# Walking a nanobody across an ArsR-family regulator, one replacement at a time

The target is an ArsR family transcriptional regulator from Thermofilaceae; the sequence used here may be only one domain of it. Proteins of this family typically bind DNA through a winged-helix fold and control transcription. The binder is a nanobody, a single antibody domain of 119 residues that reaches its target mainly through three loops, CDR1, CDR2 and CDR3. Everything below, structures and outcomes alike, is a prediction model's reading of the interface, not a laboratory measurement.

Target sequence: MRAGGSYSASDDIEEEFASLVPRRSQGYLRVFVFFVKKYLEDPSQAFSAYAVEKEVASVSRARPILDWLARKGYLKVVEAGPVTYYRLNTEKRIVRLILDLFKQS

Starting nanobody sequence: QVQLVESGGGLVQAGGSLRLSCGASGTISRFLFMGWYRQASGKQRELVASIFKDGNIDYADSVKGRFTISRDNAKNTVYLQMNSLKPEDTAVYYCKATTVSGGGASAYWGQGTQVTVSS

A model of the two together, with the target as the first chain:
């Protein structure tokens, strides 16, 4: 059990998915799972590319990944002034199913 | 800096309707998110309905088709029209707003308004 008050089954689920993804492609999975976990903490959260790069250690250039995930409908773009923010797209059915999977702990 | 004031709660019979309002006071430069959460006695607070700055709206499954969120941007006010109310909708309803400034987002909560639905 991890220090800090929780053991997270979501970390185990993430690593199971990561085992299916070639290492050079894992950045897409890691960014998507980051948004899933953040949504479960607080549905109101949105993140800039800079924030993603600081929070997801394996990703040094998040913008292409974020734009791709948004184009595929996994994220939505939320513009708030000059900075582009992204949030999880919960209108996409597969995203809702994945959220349910990560809620299991 | 931002203060949120909910109004419109009360006692209503099952099948009835209520409209909640959440007005923002103080200076708000940008809203990213406004939403309604509820907390029934002994339960966790849950998101009921939300609207992002881009107009995207989301509802909890338990209220879809019965509740409608809307926003008046000129007044910095969000509304929740609640129709076909059920006893299980009984809760304290909280308004939340999220703004973006500097390098991060700030969240603000109202004090809540009680909604009680009698059977």
């Amino acid at each position: 059990m991890r220090a800090g008050g929780s053991y997270s089954a979501s970390d185990d689920i993430e690593e199971e998915f990561a085992s299916l993804v070639p290492r050079r492609s894992q950045g897409y999975l890691r960014v998507f799972v980051f948004f899933v976990k953040k949504y479960l903490e607080d549905p109101s959260q949105a993140f800039s590319a800079y924030a993603v790069e600081k929070e997801v250690a394996s990703v040094s250039r998040a913008r292409p990944i974020l734009d791709w995930l948004a184009r595929k409908g996994y994220l939505k773009v939320v513009e708030a002034g000059p900075v582009t923010y992204y949030r999880l797209n919960t209108e996409k059915r597969i995203v809702r199913l994945i959220l349910d999977l990560f809620k299991q702990s | 800096q931002v203060q949120l004031v909910e109004s419109g709660g009360g006692l209503v019979q099952a099948g009835g309707s209520l409209r909640l309002s959440c007005g923002a006071s103080g200076t708000i430069s940008r809203f990213l998110f406004m939403g309604w959460y509820r907390q029934a006695s002994g339960k966790q607070r849950e998101l009921v309905a939300s609207i992002f700055k881009d107009g995207n709206i989301d509802y909890a499954d338990s209220v879809k088709g019965r509740f409608t969120i809307s926003r008046d941007n000129a007044k910095n006010t969000v509304y929740l029209q609640m129709n076909s109310l059920k006893p299980e909708d009984t809760a304290v309803y909280y308004c939340k707003a999220t703004t973006v400034s500097g390098g991060g987002a700030s969240a603000y909560w109202g004090q809540g308004t009680q909604v009680t639905v009698s059977s």

Residues are numbered sequentially along each chain, not by an antibody scheme.

The site on the target is mixed in character. A loop supplies D42, P43, S44 and A46. Neighboring strands offer a greasy strip, V78, A80 and Y85, beside two positive residues, K76 and R87. Y39, T90 and E91 add polar groups at the edge.

In the starting model, the binder's CDR1 places L32 on the target's V78 and F33 on S44. In CDR2, F52 packs on S44 and R87, while N56 hydrogen-bonds to R87 and E91. In CDR3, K96 forms a salt bridge with D42 and a hydrogen bond to S44, and V100 rests on Y85. L47, from the framework, covers P43. Each round below starts from the best design so far.

## Round 1: F52L

This replacement put leucine at position 52 in CDR2. Predicted affinity fell, and the starting design was kept. F52 had packed on the target's S44 and R87; the model could not place L52 with confidence. A likely reason is that leucine lacks the flat aromatic ring that phenylalanine can lay against R87.

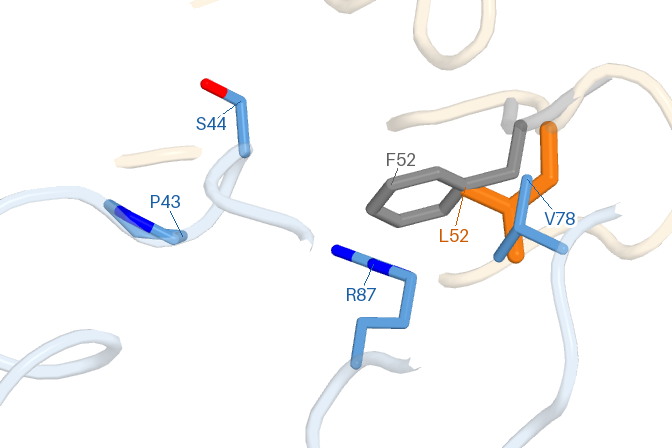
Close-up of F52L, with the old side chain in gray, the new one in orange and the target's P43, S44, V78 and R87 in blue. Here and below, any dashes link polar atoms that lie close in one sampled model; the description keeps to bonds found in a majority of the models.

## Round 2: D54F, N56D, D58W and T98S

Three replacements fell in CDR2 and one, T98S, in CDR3. Together they are expected to reduce affinity, so the starting design stayed in place. N56 had been the main contributor, with hydrogen bonds to the target's R87 and E91; D54, D58 and T98 made only light contacts. None of the four new side chains was placed confidently. N56D may have contributed by setting a negative charge near E91, but the round cannot separate the four changes.

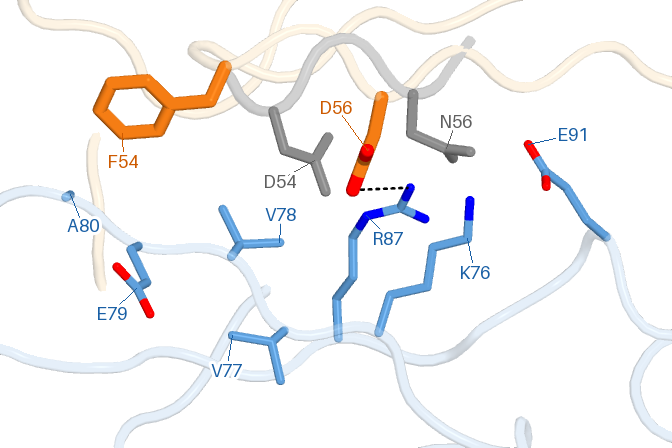
Close-up of N56D and D54F, with the target's K76, V77, V78, E79, A80, R87 and E91.

## Round 3: V100L

Here the valine at position 100, in CDR3, became leucine. Predicted affinity rose by a large margin, and L100 was carried forward. V100 had packed on Y85 alone, whereas L100 reached V78, A80 and Y85 of the target. The extra length of leucine probably lets it cover more of this greasy strip. Elsewhere, the binder's D54 gained a salt bridge with K76 and T98 packed on S44, while N56 gave up its contacts with R87 and packed on E91 instead.

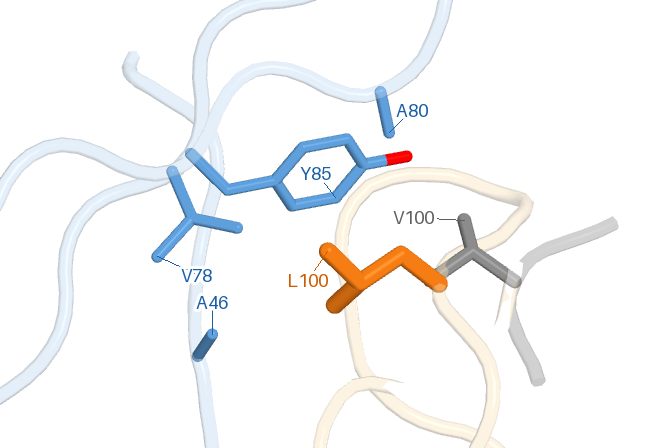
Close-up of V100L, with the target's A46, V78, A80 and Y85.

## Round 4: K96R

This replacement exchanged one positive CDR3 side chain for another. It is expected to reduce affinity, and K96 was retained. R96 kept both of lysine's contacts, the salt bridge with the target's D42 and the hydrogen bond to S44. Several polar contacts even appeared nearby, although the backbone hydrogen bond between the binder's G103 and the target's S48 was lost. The contacts at position 96 itself do not explain the drop.

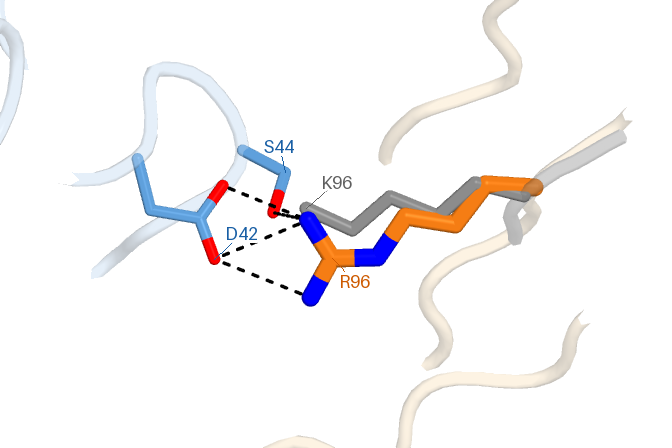
Close-up of K96R, with the target's D42 and S44.

## Round 5: T98N

Threonine 98, in CDR3, was changed to asparagine. Predicted affinity fell sharply, so T98 stayed. T98 had packed on the target's S44; N98 hydrogen-bonded to that same residue instead. Meanwhile L100 lost its packing on V78, and the G103 backbone bond to S48 disappeared. Asparagine is more polar than threonine and lacks its methyl group, which may suit this packed spot less well. New salt bridges from the binder's D58 and D61 to the target's R96 did not make up the difference.

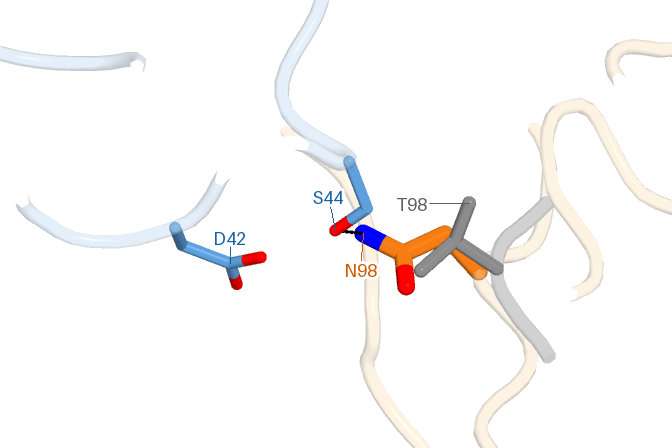
Close-up of T98N, with the target's D42 and S44.

## Round 6: L32H, F33Y and D58E

Two neighboring CDR1 residues and one CDR2 residue changed together. Predicted affinity rose, and all three replacements entered the best design so far. H32 kept leucine's packing on the target's V78 and added a hydrogen bond to the backbone of S44. Y33 packed on P43 as well as S44, and E58 hydrogen-bonded to T90, where D58 had made only light contact. The new polar groups plausibly helped at this partly polar edge, but no single replacement can claim the gain.

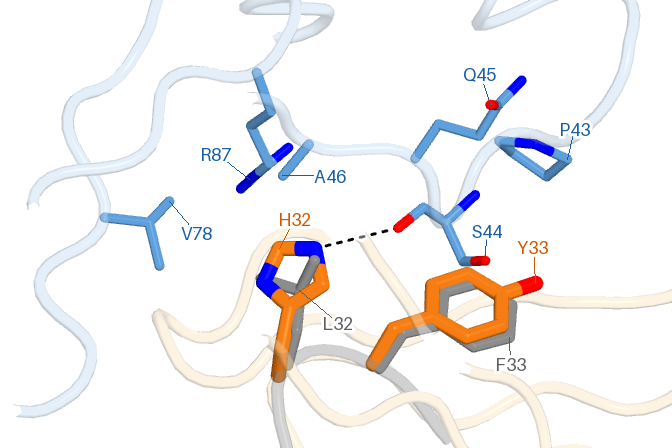
Close-up of L32H and F33Y, with the target's P43, S44, Q45, A46, V78 and R87.

## Round 7: S101E

In CDR3, serine 101 became glutamate. Predicted affinity held about level, and S101 was kept. Before and after, the contact here was a hydrogen bond from the binder's own backbone to the target's Y85. Because the side chain is not what makes that bond, its identity may matter little. Small shifts nearby, with E58 gaining a hydrogen bond to Y39 and N56 losing one to T90, left the balance unchanged.

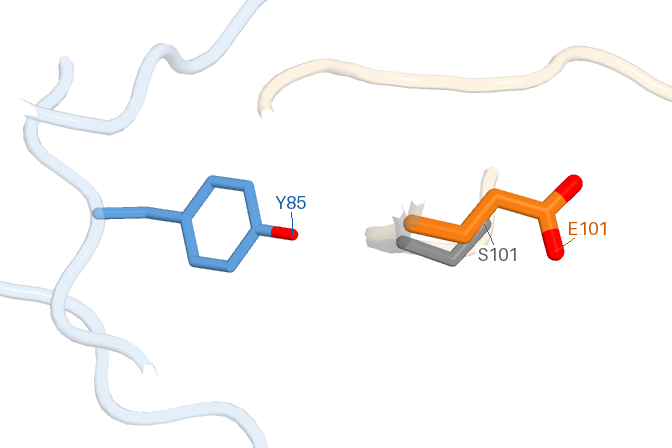
Close-up of S101E, with the target's Y85.

## Round 8: E58Y

The glutamate at position 58, in CDR2, gave way to tyrosine. The prediction hardly moved, and E58 remained. E58 had hydrogen-bonded to the target's T90; Y58 held no lasting contact with the target. N56 and T98 also lost hydrogen bonds, to T90 and S44 respectively, while F52 picked up packing on S44. That gain may have offset the losses, though the contacts do not settle the matter.

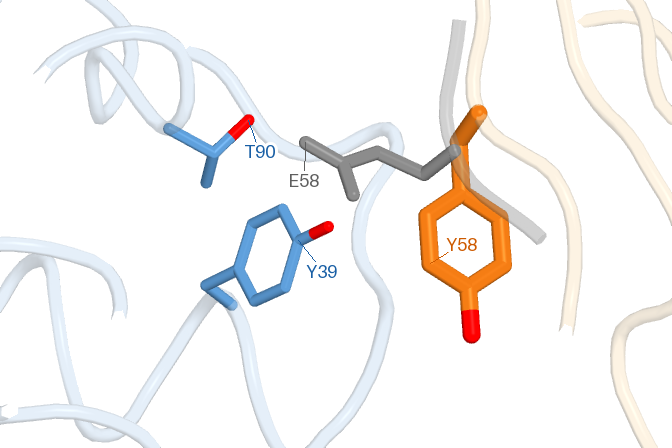
Close-up of E58Y, with the target's Y39 and T90.

## Round 9: F52D

Position 52 came up again, this time with aspartate replacing phenylalanine. Predicted affinity fell by a wide margin, and F52 stayed. F52 was packing on the target's R87, and the model found no dependable placement for D52. Aspartate could in principle attract the positive R87, but it is small and has no aromatic surface, which may be what this position needs.

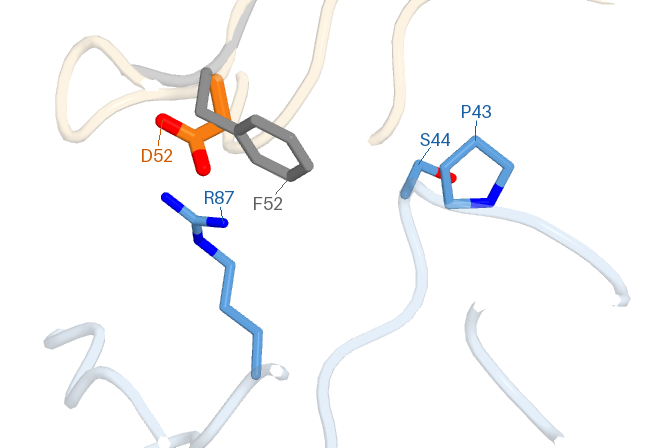
Close-up of F52D, with the variant laid onto the earlier design's pose and the target's P43, S44 and R87.

## Round 10: Y33L, L100R and G102F

One CDR1 replacement was combined with two in CDR3. The set is expected to reduce affinity greatly, so none was adopted. Y33 had packed on the target's P43 and S44, and L100 on A46, V78, A80 and Y85; G102 only grazed Y85. All three new side chains lacked a confident placement. Putting a charged arginine where leucine had met a greasy strip is a plausible cause, but the trio was not tested apart.

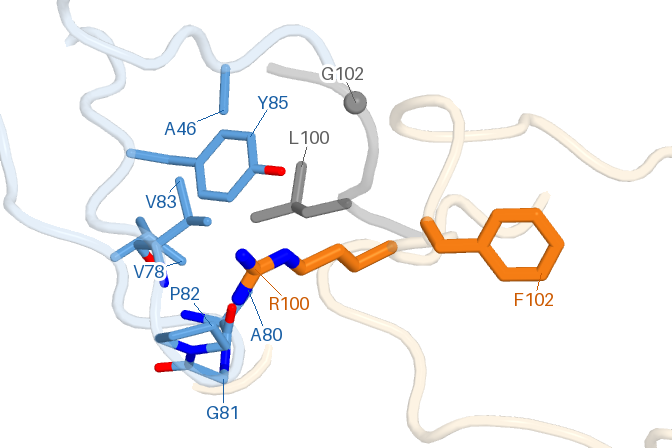
Close-up of L100R and G102F, with the variant laid onto the earlier design's pose and the target's A46, V78, A80, G81, P82, V83 and Y85.

## Round 11: F52Y, D54G, L100V and S101A

Two CDR2 and two CDR3 positions changed at once. Predicted affinity dropped steeply, and the earlier residues were all retained. Y52 kept the packing on the target's R87 and added a hydrogen bond to the backbone of P43. G54, however, lost D54's salt bridges with K76 and R87, as glycine has no charged side chain. V100 covered A80 and Y85 but no longer A46 or V78, and A101 merely brushed Y85. The loss cannot be divided among the four.

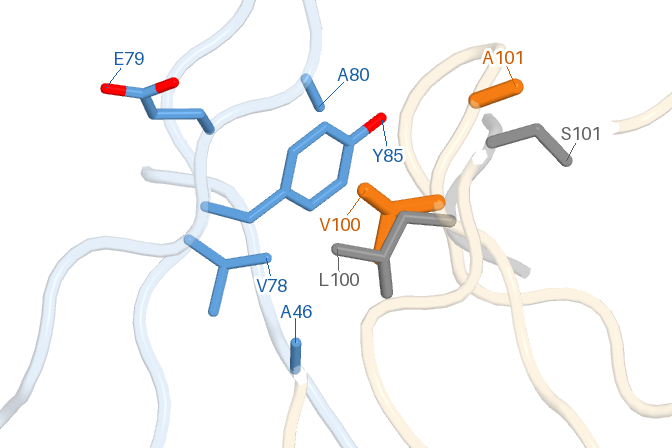
Close-up of L100V and S101A, with the target's A46, V78, E79, A80 and Y85.

## Round 12: K96N

This CDR3 replacement exchanged lysine for the uncharged asparagine. It is expected to reduce affinity strongly, and K96 was kept. K96 had paired with the target's D42 in a salt bridge and hydrogen-bonded to S44; N96 could not be positioned reliably. Asparagine has no positive charge to offer D42, which probably accounts for much of the drop.

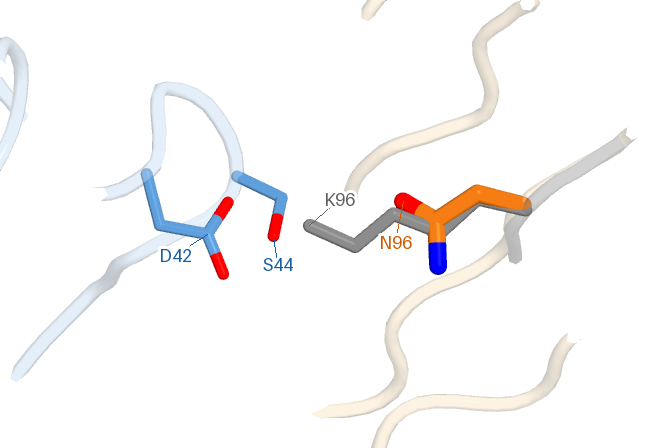
Close-up of K96N, with the variant laid onto the earlier design's pose and the target's D42 and S44.

## Round 13: F52I, D54V and L100F

Two CDR2 residues and the CDR3 leucine were replaced together. Predicted affinity fell heavily, leaving the best design so far unchanged. The old residues had packed on the target's R87 (F52), formed salt bridges with K76 and R87 (D54), and covered A46, V78, A80 and Y85 (L100). The model was unsure where any of the new side chains belonged. D54V removes a negative charge facing two positive residues, a likely contributor, though not one this round isolates.

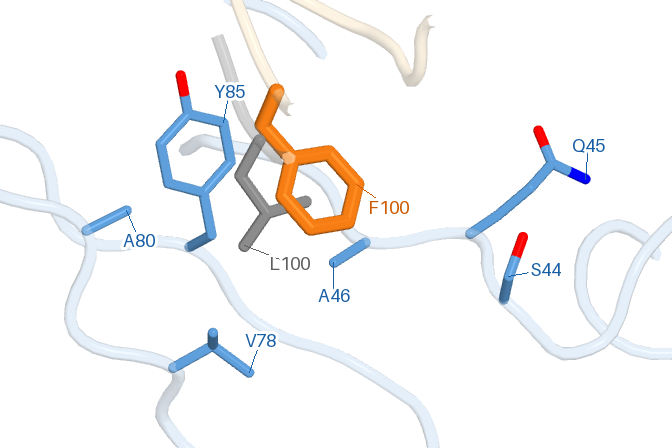
Close-up of L100F, with the target's S44, Q45, A46, V78, A80 and Y85.

## Round 14: Y33V, T98S and G103S

One CDR1 and two CDR3 residues changed. The combination is expected to lower affinity substantially, and it was not carried forward. V33 packed on the target's S44 but no longer on P43, and S98 had only a faint contact with S44, where T98 had packed and hydrogen-bonded. S103 lost G103's backbone hydrogen bonds to S48 and Y85. The smaller side chains at 33 and 98 may have left less packing, and new contacts from the binder's Y37 and E58 did not compensate.

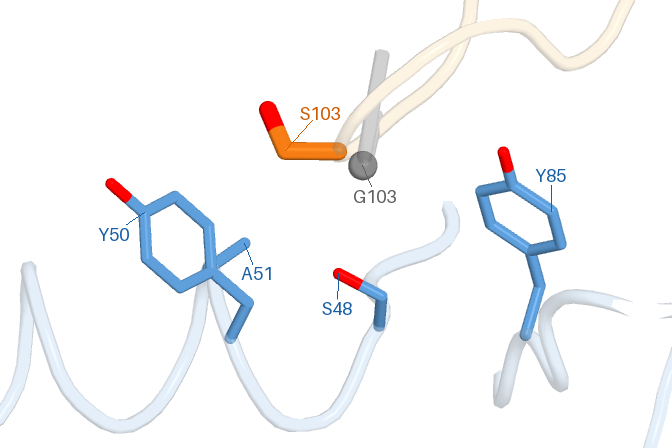
Close-up of G103S, with the target's S48, Y50, A51 and Y85.

## Round 15: N56S

Asparagine 56, in CDR2, became serine. Predicted affinity rose, and S56 joined the best design so far. N56 had hydrogen-bonded to the target's R87 and T90 and packed on E91. S56 instead hydrogen-bonded to K76, R87 and E91, and E58 gained a hydrogen bond to Y39. Serine's small, polar side chain seems to suit this charged corner.

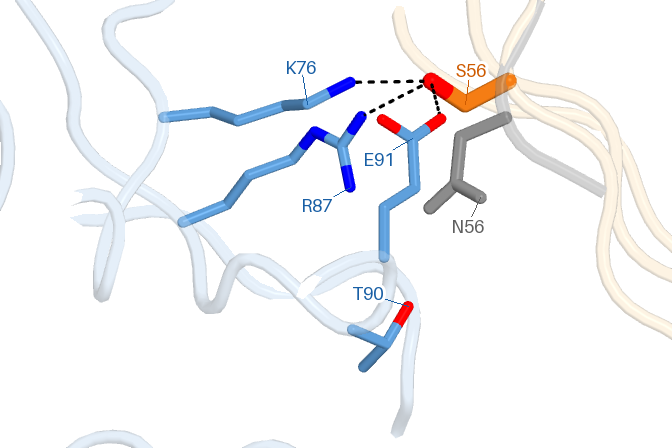
Close-up of N56S, with the target's K76, R87, T90 and E91.

## Round 16: F52Q, D54Y, S56H and E58R

Four CDR2 residues were replaced together. Predicted affinity collapsed, and the existing loop was kept. It had supplied packing on the target's R87 from F52, salt bridges to K76 and R87 from D54, and hydrogen bonds from S56 and E58. None of the replacements settled into a trustworthy position. Losing the negative charge at 54 beside K76 and R87 is one plausible cause among several.

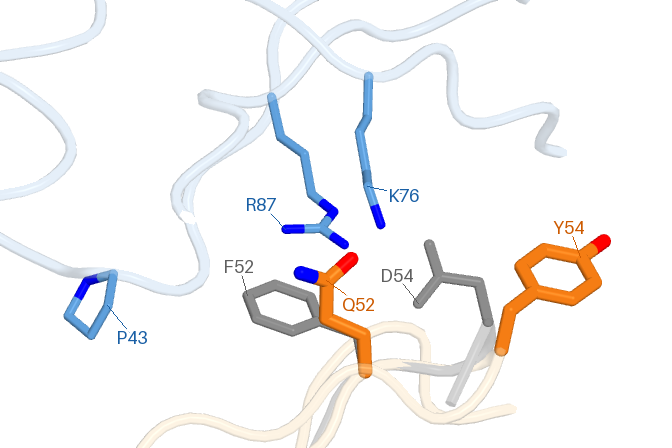
Close-up of D54Y and F52Q, with the variant laid onto the earlier design's pose and the target's P43, K76 and R87.

## Round 17: G102R

Glycine 102, in CDR3, was changed to arginine. Predicted affinity fell, so G102 remained. The new side chain did find a surface, packing on the target's P82 and V83, where glycine had only skimmed Y85. But T98 lost its packing on S44, L100 its packing on A80, and G103 its backbone bond to S48. The direct gain may have cost too much in the surrounding loop.

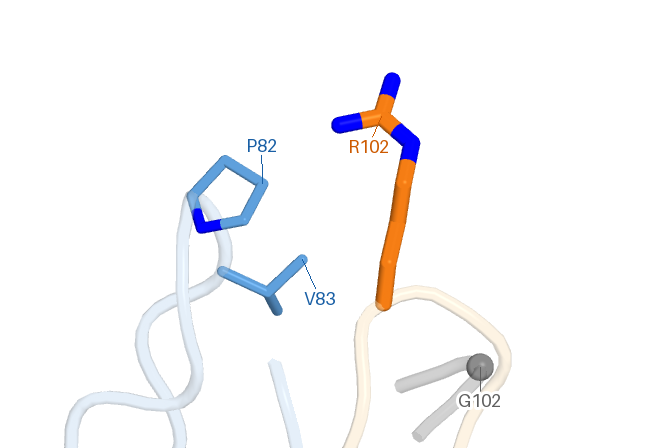
Close-up of G102R, with the old binder laid onto the new pose and the target's P82 and V83.

## Round 18: F52L, T98Y, L100K and S101E

One CDR2 replacement joined three in CDR3. Together they are expected to cut affinity severely, and none was kept. The lost anchors included F52 on the target's R87, T98 on S44, and L100 across A46, V78, A80 and Y85. No new side chain was confidently placed. A positive lysine is a poor chemical match for that greasy strip, though its share of the loss is unknown.

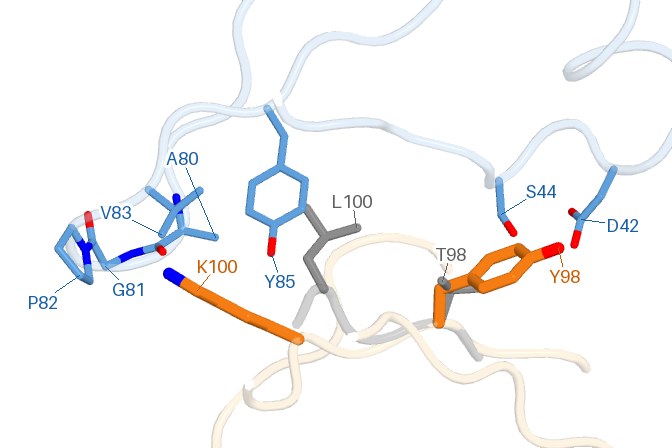
Close-up of L100K and T98Y, with the variant laid onto the earlier design's pose and the target's D42, S44, A80, G81, P82, V83 and Y85.

## Round 19: F31M, E58D, G102R and A107D

Changes in all three CDRs were combined, including G102R again and a return to aspartate at 58. Predicted affinity rose, and all four replacements were carried forward. D58 kept E58's hydrogen bonds to the target's Y39 and T90, and R102 again packed on P82 and V83. M31 had no stable contact, and D107 only grazed S44. The binder's Y37 gained a hydrogen bond to D42, and F52 packed on P43. G102R had lowered the prediction alone, so its companions appear to matter, but which of them do is unresolved.

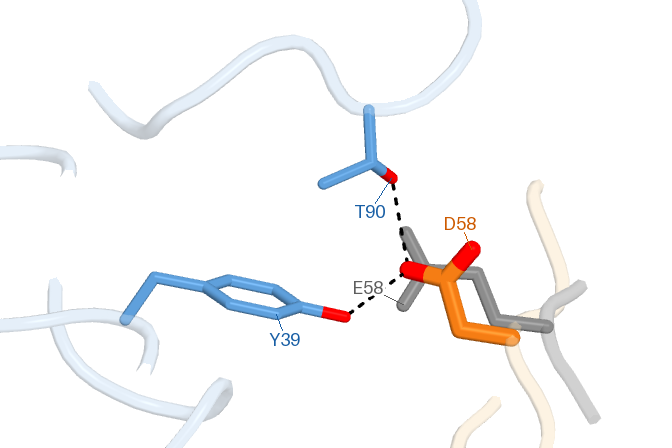
Close-up of E58D, with the target's Y39 and T90.

## The final design

The round 19 design is the overall best, with a predicted affinity far above the starting design's. It differs from the start by F31M, L32H, F33Y, N56S, V100L, G102R and A107D.

Final nanobody sequence: QVQLVESGGGLVQAGGSLRLSCGASGTISRMHYMGWYRQASGKQRELVASIFKDGSIDYADSVKGRFTISRDNAKNTVYLQMNSLKPEDTAVYYCKATTLSRGGASDYWGQGTQVTVSS

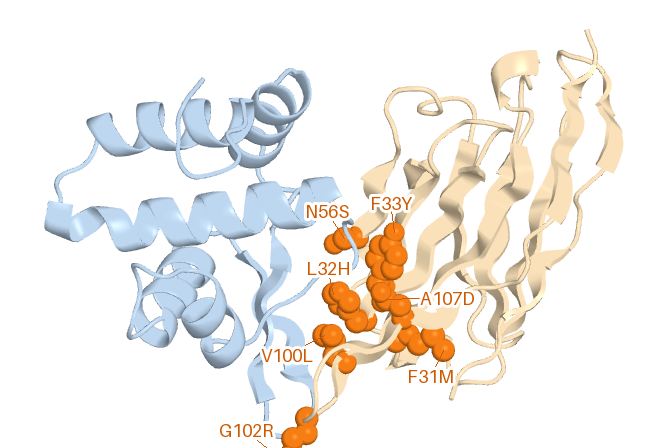
The whole final complex, with the target in pale blue, the binder in pale orange and the side chains that differ from the start as orange spheres.

## What this target wants from a binder

The predictions favor a greasy, mid-sized side chain at position 100, facing the target's V78 and Y85. Leucine beat valine in a direct comparison; arginine, lysine and phenylalanine appeared only in losing combinations. At position 52 they favor phenylalanine against R87. Leucine and aspartate each lowered the prediction alone, while tyrosine kept the packing but was never tested by itself.

Charge matters around this core. Position 96 is best left as lysine, facing D42: asparagine was much worse, and even arginine was worse. Aspartate at 54 pairs with K76 and R87, and every set that replaced it lost ground, though always alongside other changes. At 56, a small polar serine is favored over asparagine.

At 98, threonine is the safer choice near S44, since asparagine alone was costly. Histidine at 32 and tyrosine at 33 look favorable beside S44 and P43, but they arrived together with a third change. Position 58 is more forgiving: aspartate and glutamate both reach T90, and tyrosine cost little. Position 101 contacts Y85 through its backbone and tolerated glutamate.

Arginine at 102 should be treated as dependent on context, since it lowered the prediction alone but was part of a winning set. Above all, the predictions advise against placing charge on the greasy strip, removing the charged partners of D42, K76 and R87, or judging a replacement only by the new contact it makes.